Designing an antibody Fv against a bacterial methylated-DNA--protein-cysteine methyltransferase

Target methyltransferase sequence: MACARQLKEYFDGTRRHFDLPLGPRGTEFQLRVWEALTQIPYGQTRSYRDIALAIGKPTAVRAVGAANGRNPLPIVVPCHRVIGSDGSLTGFAGGLEAKTRLLQLEGSLI

Starting Fv, numbered sequentially along each chain: VH: QVQLQESGPGLVKPSETLSLTCTVSGGSISSSTYYYGWIRQPPGKGLEWIGSIFDGVSPNYNPSLKSRVTISVDTSKNQFSLKMNSMTAADTAVYYCAREEIRTDVLSLREPGEIELYWGQGTLVTVSS VL: QSALTQPPSVSGAPGQRVAISCTGSSADILGRNNVHWYQQLPRTAPKLLIYGNDKRPSGVPDRFSGSQSGTSASLVITGLQPEDEADYFCQSLDRSTFSPVFGTGTKVTVL

All structures and binding effects described here were computed, and none was measured.

Step 1. For the variant with heavy-chain D55→N + R110→D and light-chain D28→I + R95→L, predicted affinity declined sharply. Heavy-chain R110 had rested against target Q39, while light-chain R95 had hydrogen-bonded to the target F11 backbone and touched target L105. The variant could not be placed reliably, so the cause was unclear, and the starting design remained the running best.

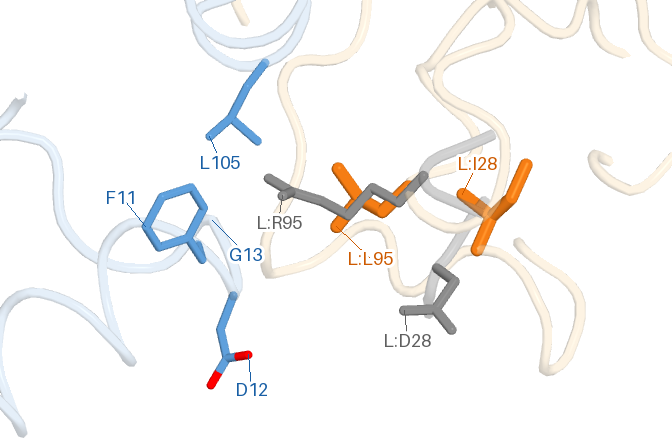
Light-chain R95→L + D28→I with target F11, D12 and L105, showing old side chains in gray, new ones in orange and target residues in blue. The close-ups each come from a single predicted structure, whose polar contacts are dashed; the description keeps to bonds found in a majority of the models.

Step 2. With heavy-chain G113→H + light-chain Y51→K, the binder was predicted to grip far worse. The G113 backbone had hydrogen-bonded to target Q44, whereas Y51 had only grazed target L109. Histidine may have crowded a close backbone approach, but no dependable complex emerged to show this. The pair was dropped.

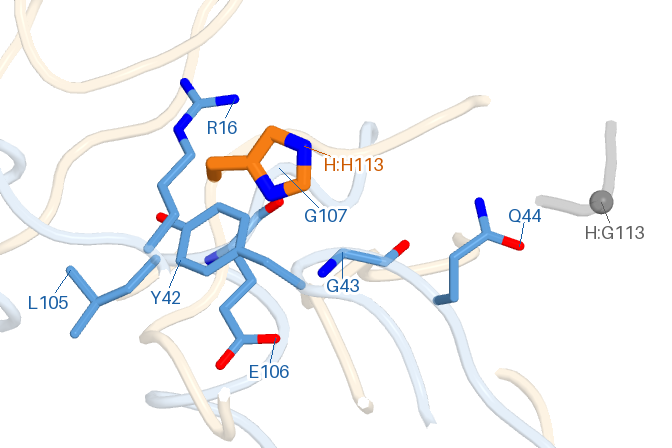
Heavy-chain G113→H, overlaid on the earlier pose, with target Y42, G43 and Q44.

Step 3. The replacements were heavy-chain T33→I + E100→F, and the computed outcome was a steep decline. T33 had touched target I83. E100 had lain along target S108, L109 and I110, hydrogen-bonding to the backbone of the last two. Phenylalanine's side chain cannot make those bonds, a plausible cause, although the new pose was uncertain. Neither replacement was kept.

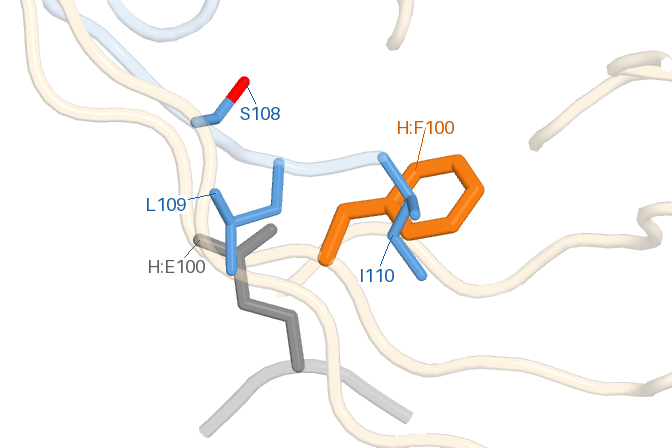
Heavy-chain E100→F, overlaid on the earlier pose, with target S108, L109 and I110.

Step 4. For heavy-chain G56→I + light-chain L93→R, modelled affinity fell greatly, and the running best stood. G56 had skirted target T90 and L96, and L93 had nestled against target Q104 and L105. Either larger side chain might have lacked room, but there was no trustworthy pose to examine.

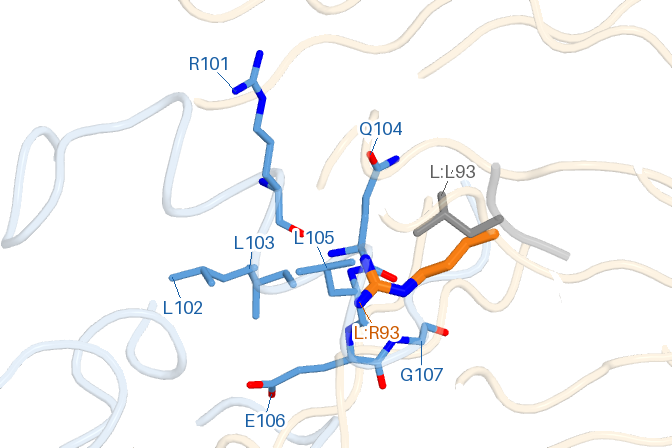
Light-chain L93→R, overlaid on the earlier pose, with target R101 through G107.

Step 5. With heavy-chain L117→G + light-chain F98→E, the expected grip was much weaker. L117 had covered target L109 and I110, and F98 had leaned on target R101 and L105. Both replacements removed hydrophobic surface, which probably mattered, though the binding geometry was unresolved. Both were discarded.

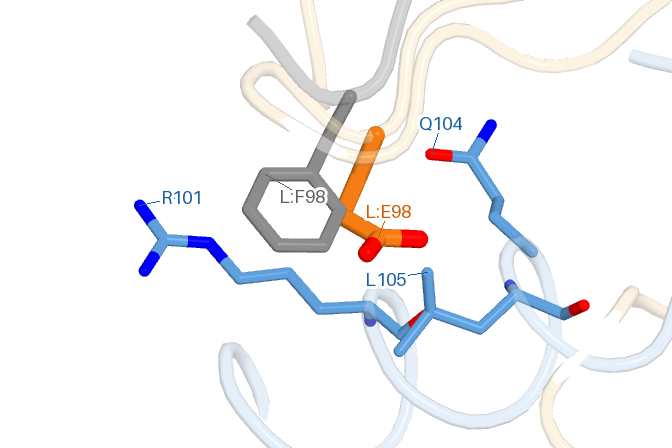
Light-chain F98→E, overlaid on the earlier pose, with target R101, Q104 and L105.

Step 6. The binder received heavy-chain A98→L + I115→V, and predicted binding declined. A98 had brushed target I110, and I115 had pressed on target L109. Added bulk at one site or shorter reach at the other could have disturbed the fit around the target's C-terminal tail, but no reliable pose was found. The starting design stayed.

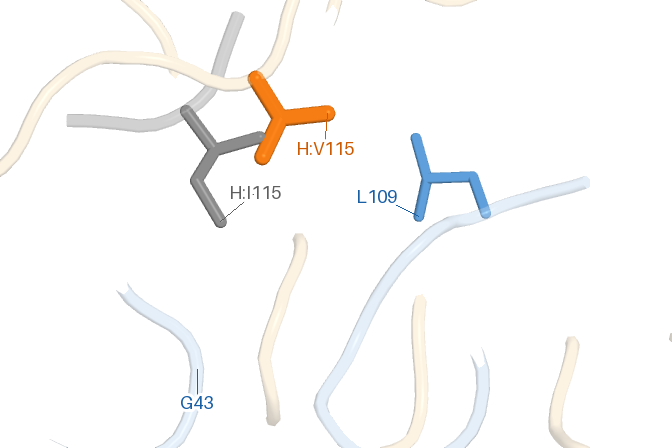
Heavy-chain I115→V with target G43 and L109.

Step 7. For heavy-chain Y35→W + Y36→F, predicted affinity improved, giving a new running best. In CDR-H1, Y35 had contacted target S108 and I110. Tryptophan kept both and also reached T100, L103 and Q104 on the target's last helix. Position 36 scarcely met target I110 before or after. The larger ring bridging helix and tail was the likelier source of the gain, though it was not tested alone.

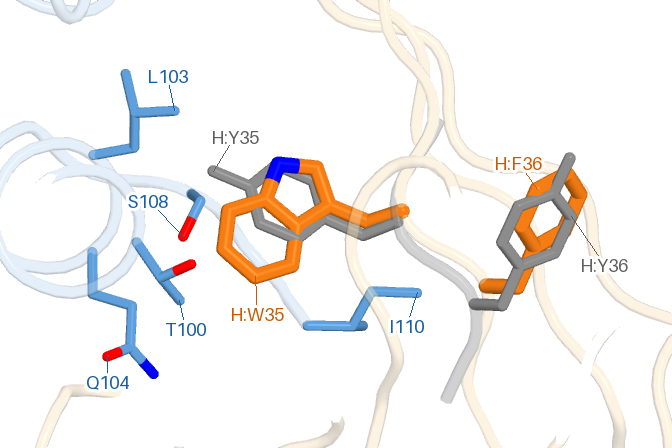
Heavy-chain Y35→W + Y36→F with target T100, L103, Q104, S108 and I110.

Step 8. With heavy-chain I102→E + S108→T, the modelled grip weakened, and the pair was set aside. In CDR-H3, E102 retained isoleucine's contacts with target Q44 and T45, adding hydrogen bonds to T45 and a salt bridge to target R46. Heavy-chain position 108 stayed at the fringe of R46. These apparently favorable contacts did not explain the decline.

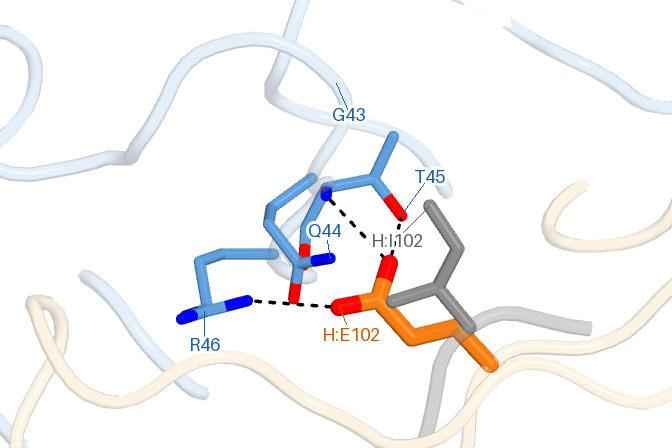
Heavy-chain I102→E with target Q44, T45 and R46.

Step 9. The replacements were heavy-chain W35→Y + R110→P, and the computed result was a large decline. Tyrosine gave up target L103 and Q104, and proline lost arginine's contact with target Q39. The binder shifted, drawing heavy-chain L109 away from target A36 and Q39. The smaller ring, a proline-constrained CDR-H3, or both may have been responsible. The running best kept W35 and R110.

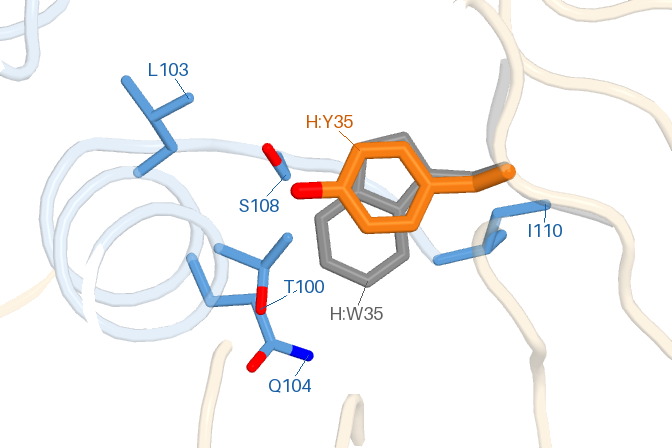
Heavy-chain W35→Y, with the old binder overlaid on the new pose, beside target T100, L103, Q104, S108 and I110.

Step 10. For light-chain G31→N + R95→L, predicted affinity rose, and both were carried forward. In CDR-L1, G31 had made no stable contact, whereas N31 hydrogen-bonded to the target L105 backbone. In CDR-L3, L95 traded arginine's contacts with target F11 and L105 for packing against target D12. Light-chain N33 gained hydrogen bonds to the backbone of target G13 and R15, while light-chain N34 lost its bond to target R16. Better backbone recognition may have outweighed the losses. R95→L had also appeared in step 1, so a poor combination did not rule out each of its members.

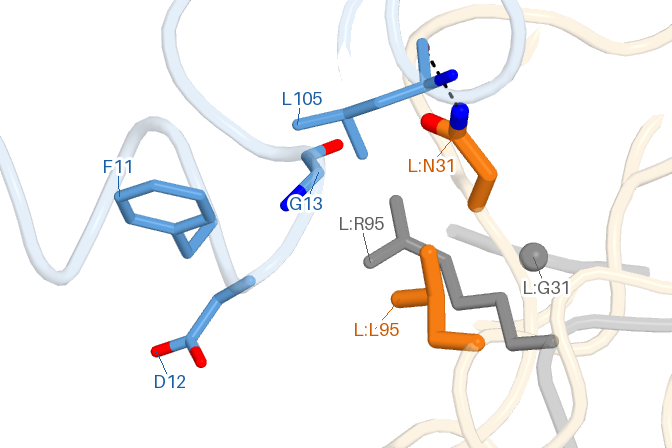
Light-chain G31→N + R95→L with target F11, D12, G13 and L105.

Step 11. With heavy-chain I115→V + L117→I and light-chain Y51→E + G52→T, the binder was predicted to grip worse. Both heavy-chain positions still met the target's tail. Light-chain position 51 lost its faint contact with target L109, and position 52 its backbone hydrogen bond to target R16. Heavy-chain R103 gained contacts, but heavy-chain L109 left target D50, I51 and A54. The losses may have dominated, and all four replacements were dropped.

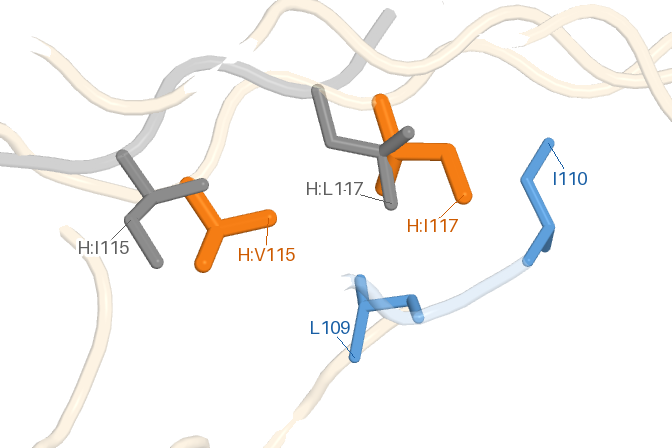
Heavy-chain I115→V + L117→I with target L109 and I110.

Step 12. The binder received heavy-chain S31→R + L107→S + P112→E and light-chain S99→A, and modelled binding improved. In CDR-H3, P112 had only skimmed target Q44 and R46, whereas E112 settled against target P41 and Q44. The other three positions had no lasting target contact before or after. This suggested a closer fit at position 112, without excluding indirect effects from the rest. All four entered the running best.

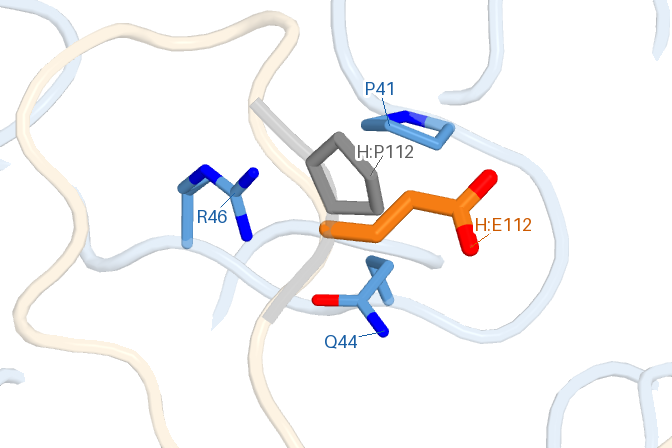
Heavy-chain P112→E with target P41, Q44 and R46.

Step 13. For heavy-chain V57→A + light-chain L95→D, computed affinity dropped steeply, and the pair was rejected. In CDR-H2, V57 had sat against target L89, L96 and T100, a patch that alanine hardly reached. D95 lost leucine's contact with target D12, possibly through repulsion between carboxylates. Light-chain N31, R32 and N33 also lost hydrogen bonds to the target backbone.

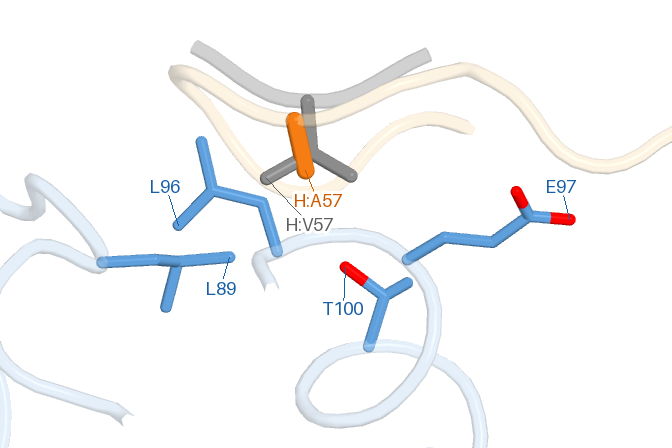
Heavy-chain V57→A with target L89, L96 and T100.

Step 14. With light-chain H36→N + L95→I, the expected grip was about the same, and the running best was unchanged. N36 kept target L109 but lost target G107, while I95 kept target D12 and added target L105. Either both replacements were tolerated or their effects cancelled.

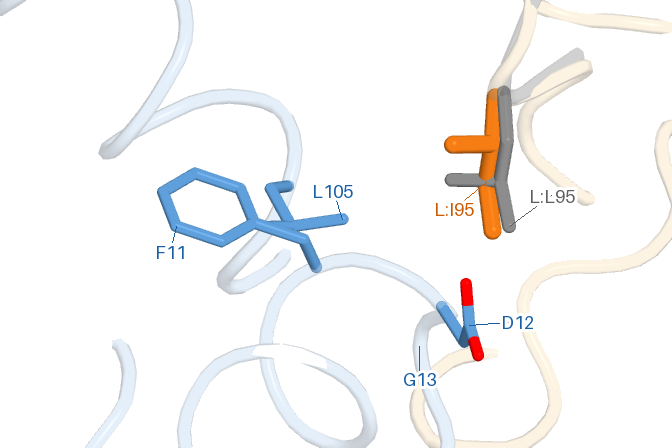
Light-chain L95→I with target D12 and L105.

Step 15. The replacements were heavy-chain W35→S + V57→H, and the predicted outcome was a decline. Serine lost tryptophan's contacts with target T100, Q104 and S108 and only grazed target I110. Histidine retained target L89 and L96 but lost T100. Reduced coverage of the helix and tail was the probable cost, and neither replacement was kept.

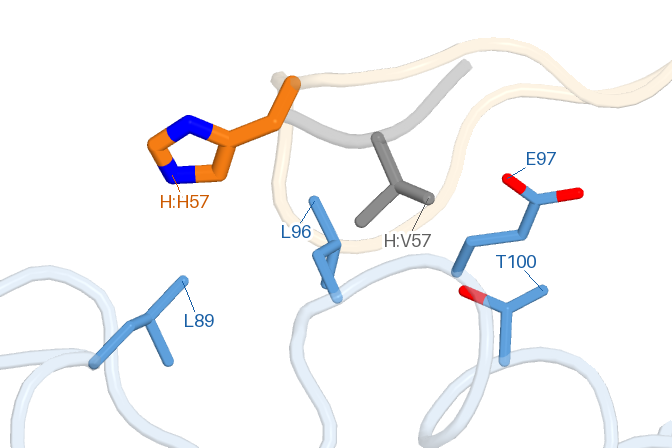
Heavy-chain V57→H with target L89, L96 and T100.

The overall best was the design from step 12, predicted to bind far better than the start through a confidently modelled interface. It carried heavy-chain S31→R + Y35→W + Y36→F + L107→S + P112→E and light-chain G31→N + R95→L + S99→A.

Final Fv: VH: QVQLQESGPGLVKPSETLSLTCTVSGGSISRSTYWFGWIRQPPGKGLEWIGSIFDGVSPNYNPSLKSRVTISVDTSKNQFSLKMNSMTAADTAVYYCAREEIRTDVSSLREEGEIELYWGQGTLVTVSS VL: QSALTQPPSVSGAPGQRVAISCTGSSADILNRNNVHWYQQLPRTAPKLLIYGNDKRPSGVPDRFSGSQSGTSASLVITGLQPEDEADYFCQSLDLSTFAPVFGTGTKVTVL

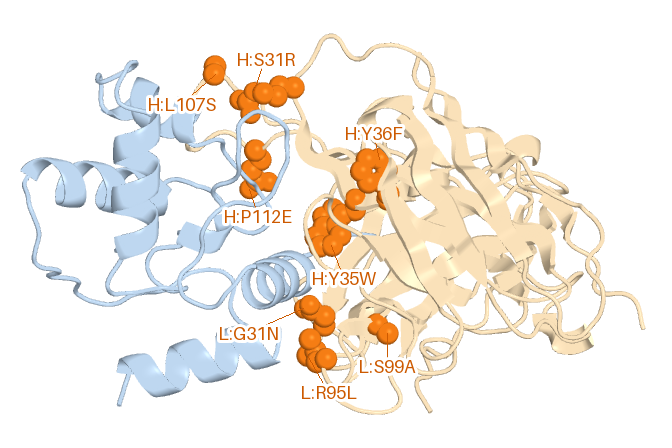
The final complex, with the target pale blue, the binder pale orange and side chains that differ from the start as orange spheres.

The predictions favored a binder that enclosed target L109 and I110, with hydrophobic heavy-chain I115 and L117 against the tail and heavy-chain S52 and E100 and light-chain Q91 hydrogen-bonding to its backbone. Along the adjoining helix, they favored a large aromatic at heavy-chain 35 and nonpolar side chains at heavy-chain 57 and light-chain 93 and 98.

Around target P41 to R46, the best model used heavy-chain E112 for packing and G113 for a backbone hydrogen bond, with heavy-chain L109 lodged against nearby helices. On the light chain, the favored combination placed a hydrogen-bonding asparagine at 31 and leucine or isoleucine at 95, with N33 holding the target loop around G13.

The predictions argued against shrinking the hydrophobic contacts, putting charge at light-chain 93 or 98, placing aspartate beside target D12, and enlarging glycines whose backbones bonded to the target. Because every step combined replacements, each of these single-position preferences remained an inference.